Researcher: This site on the CRISPR-associated endoribonuclease Cas2 mixes oily side chains, charges and backbone groups across helix, loop and strand. How does a minibinder repay the cost of stripping water from such a surface?

The target sequence is: MILISYDIQDDKLRTKFSKYIKRFGHRLQYSVYEIDNSERILDNIITDINNNFMDKFSEADSVLIIKLSKTCDVIRMGYAIHEESDIVIV

The 80-residue starting binder is: SNNMEVVIFTTMGTKEDAEEAAERIRALGKEFGVETLTVEIKGNGSSINASSENMSYEEMMLFVRFLFLILDIIKYFKNR

Predicted structure:
């Protein structure tokens, strides 16, 4: 599972970033997205943040990316069988 | 044990500030039962690997909120 969460002060930049991230995943709650579990997609997102977003961030801006290993994927399948903790937004 | 990687893109003034942030984030991970935590702070940061076992959705959302709080506190003291 890959999560992206952000705190971006500028409204225009925040909207641009959210529209970009929406291409790769779905929203769990405001400013928190679950991204398709693909190393290639994640690497592209990291590269794009470095090249196209990072220099536009103010001192108050941050982006967090949390990547869980395949062991965490096994835990999710176990919970999906018995207790659903994920939010699925189609 | 599980591997958890946390990549942080934030504006930090120096490598020393980023290393202090990483240290505080590592301490927070320990409070949440994260055995190893990879912290990579882009811009001026460094990275540290981590793993976590069985973190719930609510625990993860709380962890994310505390990560932002740590970053805000460090940036506040840097700008004083």
């Amino acid at each position: 599972m890959i999560l992206i969460s952000y705190d971006i002060q500028d409204d225009k930049l925040r909207t641009k970033f959210s529209k970009y991230i929406k291409r790769f995943g779905h929203r769990l709650q405001y400013s928190v997205y679950e991204i398709d579990n693909s190393e290639r997609i994640l690497d592209n997102i990291i590269t794009d943040i470095n090249n196209n977003f990072m220099d536009k961030f103010s001192e108050a801006d941050s982006v967090l990316i949390i990547k869980l290993s395949k062991t965490c994927d096994v835990i999710r399948m176990g919970y999906a069988i018995h207790e659903e903790s994920d939010i699925v937004i189609v | 044990s599980n591997n958890m990687e946390v990549v942080i893109f934030t504006t930090m003034g120096t490598k020393e500030d980023a290393e202090e942030a990483a240290e505080r984030i590592r301490a927070l991970g320990k409070e949440f039962g994260v055995e190893t935590l990879t912290v990579e702070i882009k811009g001026n940061g460094s990275s540290i690997n981590a793993s976590s076992e069985n973190m719930s959705y609510e625990e993860m959302m709380l962890f994310v909120r505390f990560l932002f709080l740590i970053l805000d506190i460090i940036k506040y003291f840097k700008n004083r």

Modeller: We can compare each variant with the reference, the best design so far. All the structures and binding effects come from computation, not measurement.

Researcher: The first trial gives the binder Val7→Trp and Thr11→Lys in its first strand, Gly13→Lys in a loop and Tyr57→Asp in its second helix. The start has no reliable placement, so its contacts are unknown.

Modeller: Predicted affinity rises sharply, and this becomes the reference. Trp7 lies against target Leu42, Ile46, Ile65 and Lys67, pairing backbones with Ile65. Lys11 contacts target Met54, Asp55 and Phe57 and hydrogen-bonds to their backbone. Lys13 grazes target Glu59, while Asp57 has no lasting contact. Nonpolar burial and hydrogen bonding probably help, but no substitution can be credited alone.

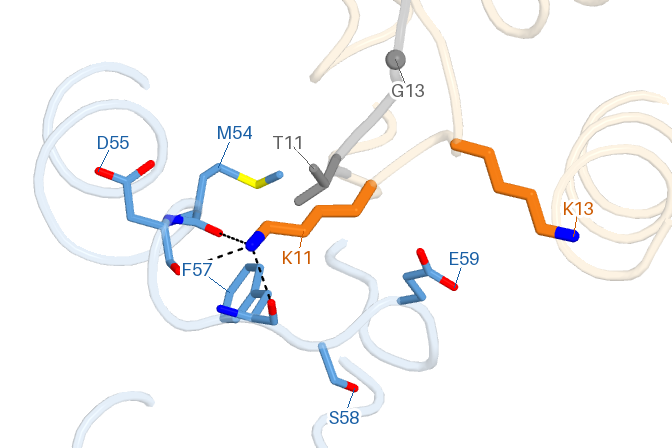
Thr11→Lys and Gly13→Lys near target Met54, Asp55, Phe57 and Glu59, with old side chains gray, new ones orange and target residues blue. In every panel, a dashed line is a polar contact in that particular model; the text goes by what most predictions agree on, which may be fewer bonds.

Researcher: What about Glu5→His with Lys11→Phe? Glu5 pairs backbones with target Lys67, and Lys11 makes those hydrogen bonds.

Modeller: It is a poorer predicted binder. His5 keeps the pairing. Phe11 touches target Met54, Phe57 and Glu59, but its ring cannot donate hydrogen bonds, which may contribute.

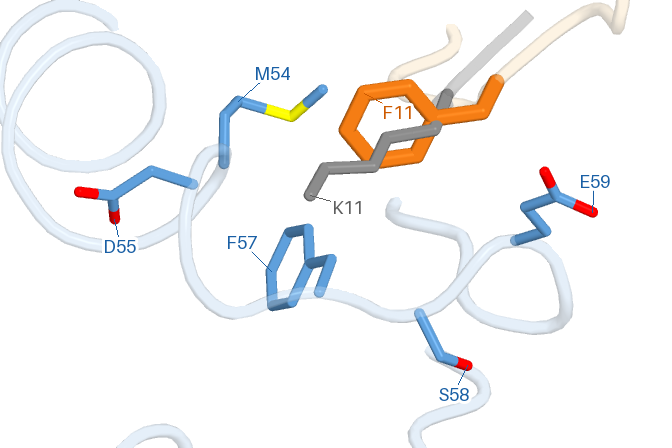
Lys11→Phe beside target Met54, Asp55, Phe57 and Glu59.

Researcher: And Phe9→Tyr with Lys11→Asn? Besides lysine's bonds, this involves a first-strand ring nestled among target Ile46, Ile49, Met54, Val63 and Ile65.

Modeller: The modelled interface deteriorates greatly. Tyr9 loses target Ile46, and Asn11 bonds only to Phe57. A hydroxyl among oily residues and a shorter donor could both be costly.

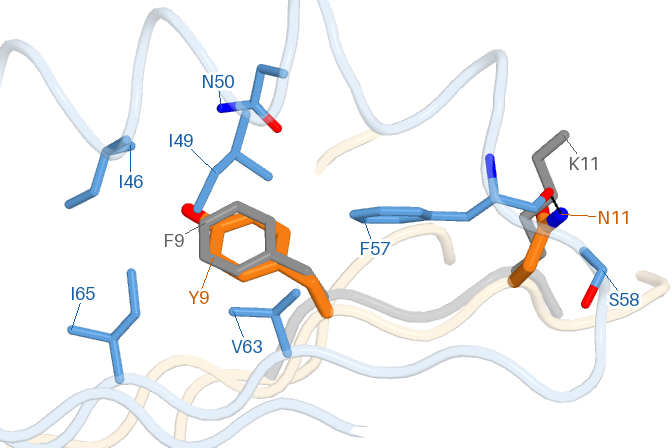
Phe9→Tyr and Lys11→Asn with target Ile46, Ile49, Phe57, Val63 and Ile65.

Researcher: Leu67→Val shortens a residue of the binder's second helix that only brushes target Ile66. Does it matter?

Modeller: It is expected to enhance affinity and is carried forward. Val67 has no persistent target contact, so the contacts leave the gain unexplained.

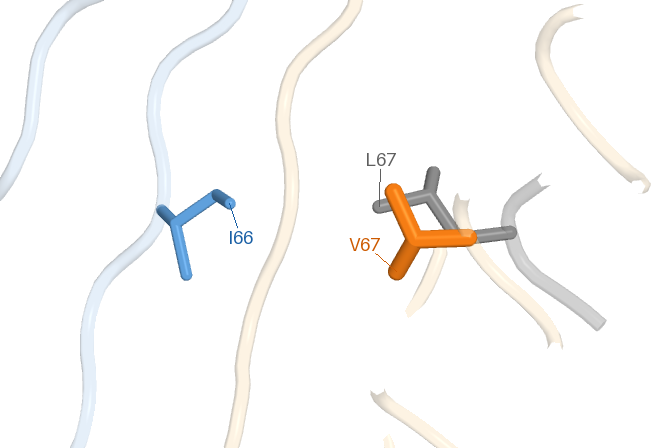
Leu67→Val near target Ile66.

Researcher: What does Asn3→Ser do, where the first strand pairs backbones with target Ser69?

Modeller: Predicted affinity falls. Ser3 preserves the pairing, so asparagine is preferred for a reason the contacts do not reveal.

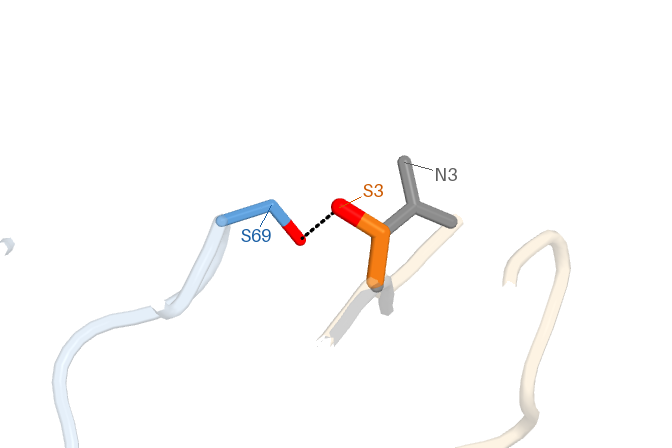
Asn3→Ser opposite target Ser69.

Researcher: Phe9→Val and Lys11→Phe replace the ring in the target's nonpolar patch and the donor to its backbone. What follows?

Modeller: A much poorer predicted binder, with a shifted pose. Val9 retains only its backbone bond to target Val63, while Phe11 meets target Met54, Phe57 and Glu59 without hydrogen bonding. Valine is probably too small for the patch, and a ring at 11 seems no substitute.

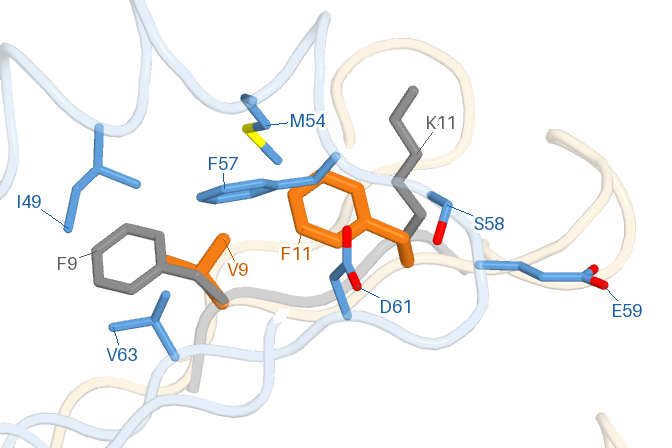
Phe9→Val and Lys11→Phe with target Ile49, Met54, Phe57, Glu59 and Val63.

Researcher: Suppose Lys11→Asn replaces that donor alongside Met61→Gln, at a binder helix position with no stable target contact.

Modeller: The pair is expected to reduce affinity. Asn11 bonds to the backbone of target Met54 and Phe57 but misses Asp55, and Gln61 stays unengaged. Lysine's reach or charge may matter, though the helix change could contribute.

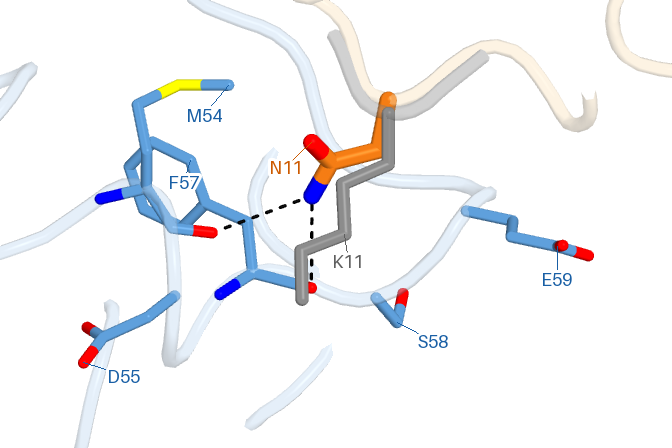
Lys11→Asn beside target Met54, Asp55 and Phe57.

Researcher: How about Asn2→Ile and Phe9→Asn? Asn2 rests against target Lys70, and Phe9 fills the patch.

Modeller: The modelled interface deteriorates. Ile2 merely skims target Ser69. Asn9 keeps its backbone pairing and touches target Ile49 and Met54, but loses packing against Ile46, Val63 and Ile65. A small amide probably covers this oily surface poorly.

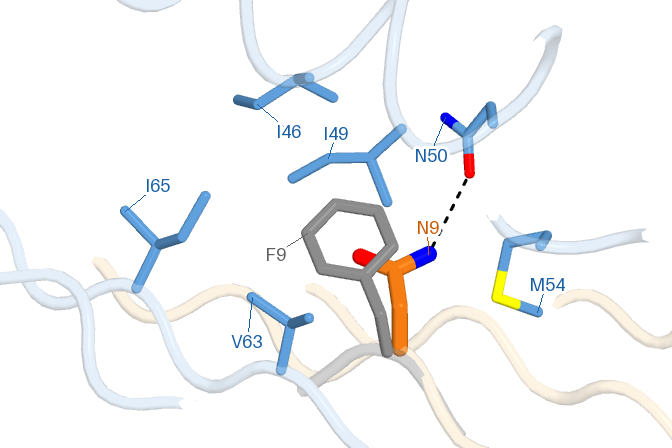
Phe9→Asn among target Ile46, Ile49, Met54, Val63 and Ile65.

Researcher: Trp7→Asp removes the ring against target Leu42, Ile46, Ile65 and Lys67, while Met60→Val alters a helix residue grazing target Leu68. The result?

Modeller: Predicted affinity is about the same, so the reference stays. Asp7 keeps target Ile46 and the backbone bond to Ile65, while Val60 loses touch. Binder Ile8 now meets target Leu64, and binder Ser47 bonds to target Asn50, perhaps compensating.

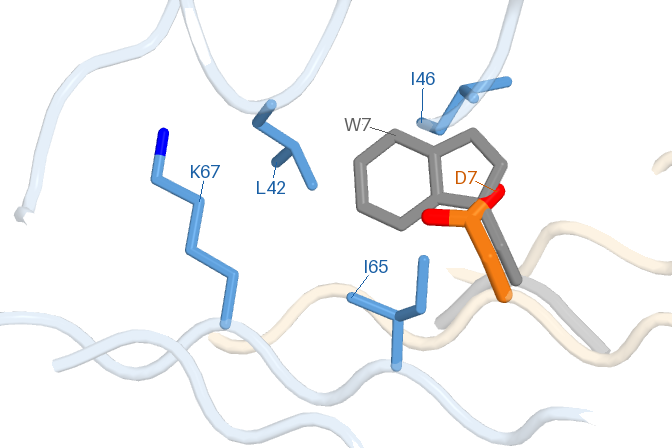
Trp7→Asp with target Leu42, Ile46, Ile65 and Lys67.

Researcher: Next is Lys11→Leu, at the donor to the target backbone, with Leu69→Lys, at a helix position lacking steady contact.

Modeller: The modelled interface holds level, and neither is retained. Leu11 lies against target Phe57 and Ser58, and Lys69 remains unengaged. Binder Lys78 gains a bond to the backbone of target Asp61. Such contacts may offset the lost bonds, so Lys11 appears replaceable in some settings.

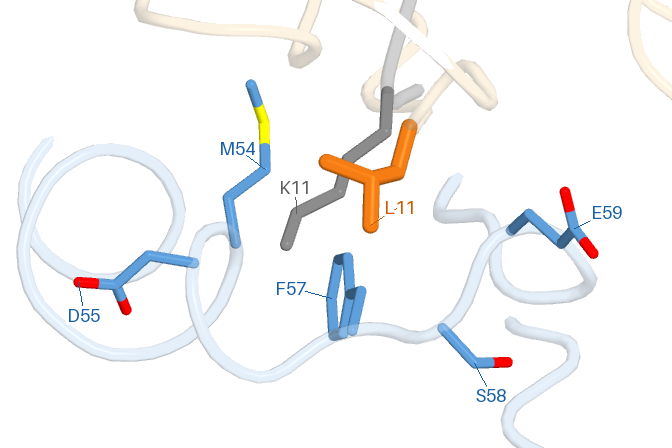
Lys11→Leu near target Met54, Asp55, Phe57 and Ser58.

Researcher: What of Met4→Ile, Phe9→Tyr, Met60→Ile and Arg65→His together? Met4 touches target Ile66 and Leu68, Phe9 occupies the patch, Met60 brushes target Leu68, and Arg65 has no regular partner.

Modeller: It is a comparable predicted binder, leaving the reference unchanged. Ile4, Ile60 and His65 behave like their predecessors. Tyr9 loses target Ile46 and Ile65 but still covers Ile49, Met54 and Val63. Tyrosine thus seems tolerable in this company and may not alone explain the earlier large drop.

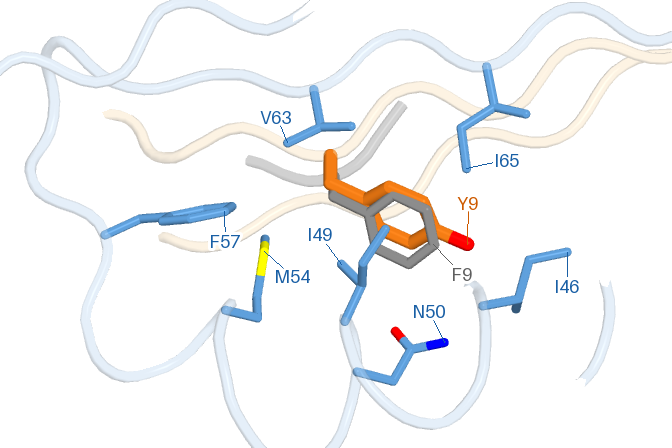
Phe9→Tyr among target Ile46, Ile49, Met54, Val63 and Ile65.

Researcher: And Met4→Ser with Phe9→Arg, at those same two nonpolar contacts?

Modeller: Predicted affinity falls steeply, and the binder can no longer be placed reliably. Removing a hydrophobic side chain while introducing charge at an oily patch plausibly undermines docking.

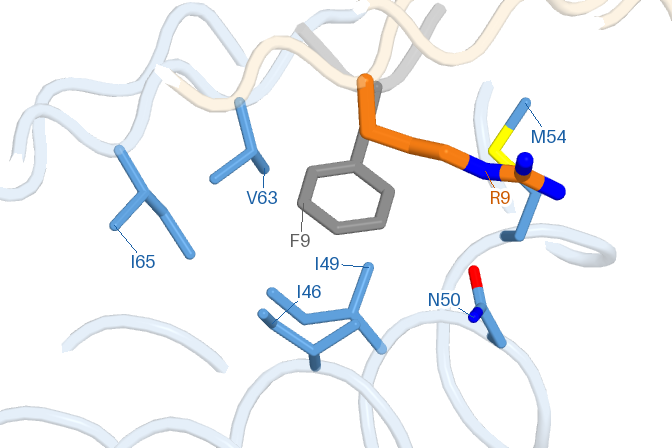
Phe9→Arg with target Ile46, Ile49, Met54, Val63 and Ile65.

Researcher: Consider Glu5→Leu and Ser46→Leu. Glu5 pairs with target Lys67, while Ser46, in the third strand, bonds to target Asn50 and touches Met54.

Modeller: The modelled interface improves, giving a new reference. Leu5 keeps the pairing and adds packing against target Lys67, while Leu46 only grazes Met54. Binder Ile8 gains target Leu64 and binder Thr10 bonds to the backbone of target Asp61, although Trp7 loses some packing. The benefit may be spread along the strand.

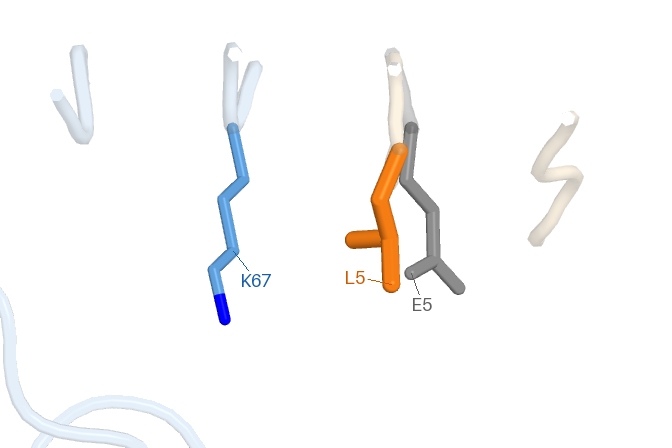
Glu5→Leu opposite target Lys67.

Researcher: Now take Leu5→Tyr, Lys11→Val, Leu46→Lys and Ser47→Asn. On the target, the old residues respectively meet Lys67, the backbone around Asp55, Met54 and Asn50.

Modeller: Together they are expected to reduce affinity greatly. Tyr5 adds target Leu42, Lys46 disengages, and Asn47 trades target Asn50 for Met54. Val11 touches target Phe57, Ser58 and Glu59 and pairs with Asp61. However, Lys11's bonds disappear, as does binder Asn3's pairing with target Ser69, and those losses may outweigh the additions.

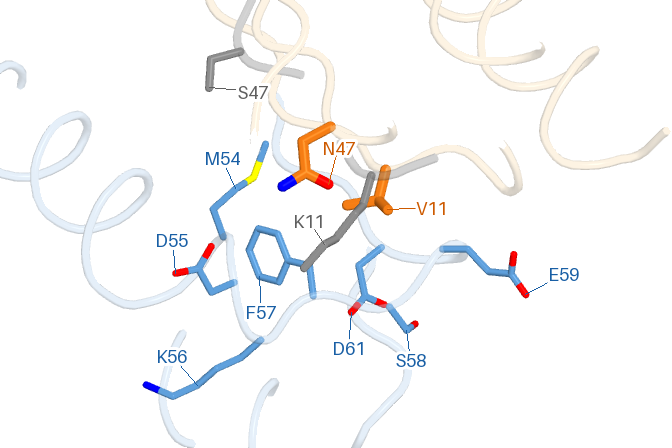
Lys11→Val and Ser47→Asn near target Met54, Phe57, Ser58, Glu59 and Asp61.

Researcher: What happens with Ser1→Asp, Asn3→Ser, Glu35→Asp and Ser47→Asp? Ser1 skims target Ser69 and Thr71, Asn3 pairs with Ser69, Glu35 sits unengaged in a loop, and Ser47 bonds to target Asn50.

Modeller: This is a far poorer predicted binder. Asp1 gains backbone hydrogen bonds to target Ser69 and Thr71, Ser3 and Asp47 keep their partners, and Asp35 has none. The contacts explain little, though Asn3→Ser is also unfavorable alone.

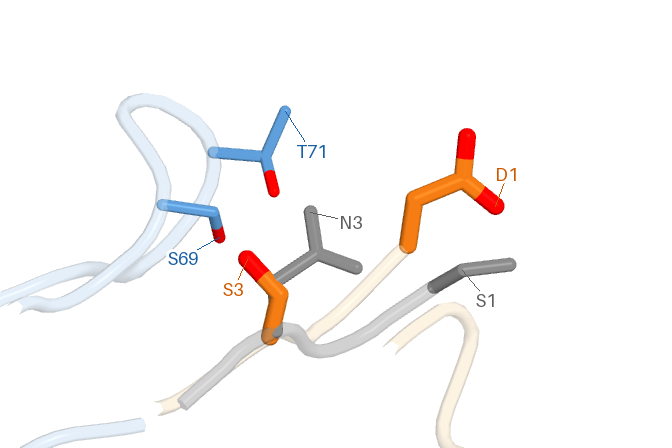
Ser1→Asp and Asn3→Ser beside target Ser69 and Thr71.

Researcher: How do Leu5→Phe and Ile8→Ser fare, replacing side chains against target Lys67 and Leu64?

Modeller: Predicted affinity falls. Phe5 keeps leucine's contacts, whereas Ser8 scarcely reaches target Val63 and Leu64. Lost hydrophobic cover at position 8 is a plausible cause, though not isolated.

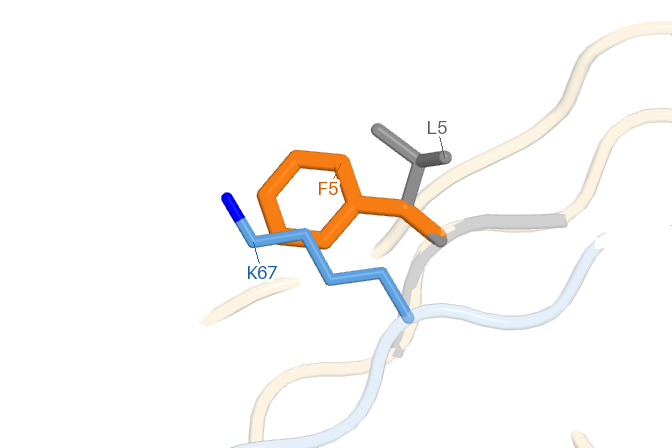
Leu5→Phe opposite target Lys67.

Researcher: And Lys42→Arg, in the second strand, where lysine lightly touches target Asn50 and Asp55?

Modeller: Predicted affinity hardly moves, so lysine stays. Arg42 bonds to the backbone of target Asn50, perhaps gaining little over bonding to water.

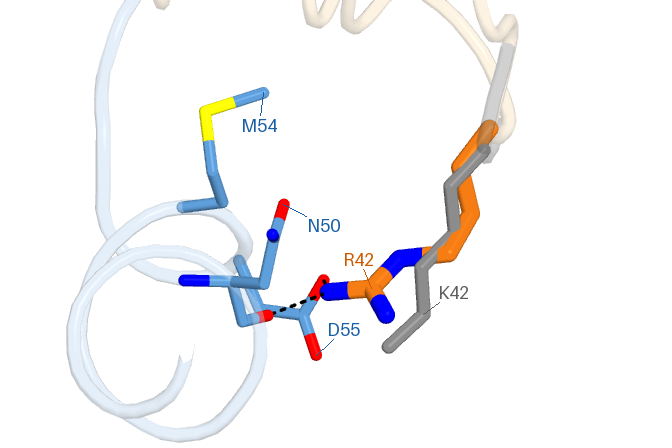
Lys42→Arg near target Asn50, Met54 and Asp55.

Researcher: What about Leu5→Glu with Ser52→Asn? Leu5 lies against target Lys67, and Ser52, in the third strand, has no sustained contact.

Modeller: That yields a better predicted binder and a new reference. Glu5 keeps only the backbone pairing, and Asn52 stays unengaged. Binder Trp7 regains target Leu42 and Lys67, and binder Phe9 regains target Ile65, which may explain the gain. Both directions of the swap at position 5 accompany improvements, so neither residue is clearly preferable.

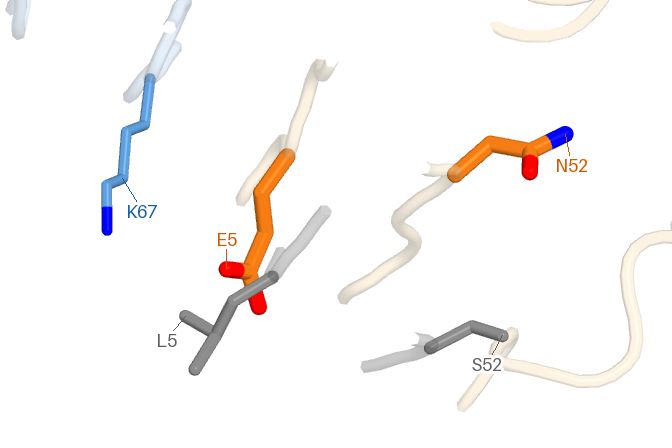
Leu5→Glu and Ser52→Asn with target Lys67.

Researcher: Which design is best overall?

Modeller: This one, a far better predicted binder than the start, with a confidently modelled interface. It carries Val7→Trp, Thr11→Lys, Gly13→Lys, Ser46→Leu, Ser52→Asn, Tyr57→Asp and Leu67→Val.

Its sequence is: SNNMEVWIFTKMKTKEDAEEAAERIRALGKEFGVETLTVEIKGNGLSINASNENMSDEEMMLFVRFVFLILDIIKYFKNR

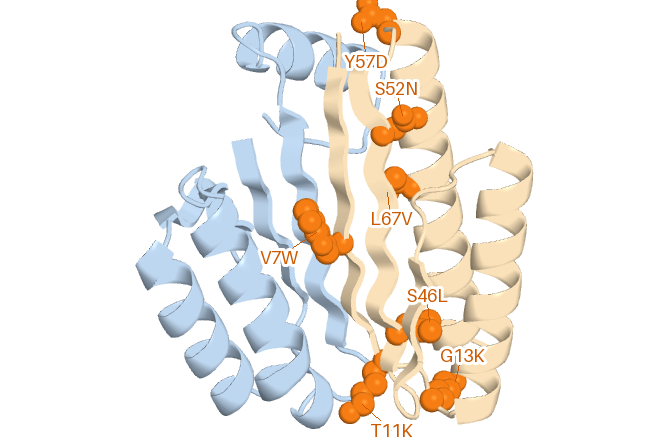
The final complex, with the target pale blue, the binder pale orange and side chains differing from the start as orange spheres.

Researcher: So what does this target want from a binder?

Modeller: The predictions favor a strand laid alongside the target's own, with binder positions 3, 5, 7 and 9 pairing with the backbones of target Ser69, Lys67, Ile65 and Val63. They favor an aromatic ring at 9 for the patch around target Ile49 and Met54, and nonpolar side chains at 4 and 8 for target Ile66, Leu68 and Leu64. Tryptophan suits 7, and lysine at 11 reaches the backbone of target Met54, Asp55 and Phe57, though each is replaced in one combination without clear predicted cost. Around this core, binder Lys42 forms a salt bridge with target Asp55, binder Ser47 bonds to target Asn50, and binder Thr10 and Lys78 bond to the backbone of target Asp61.

The predictions disfavor serine in place of asparagine at 3. With less certainty, because the substitutions come in groups, they also disfavor small or charged residues at 9, serine at 4 or 8, and phenylalanine, asparagine or valine at 11.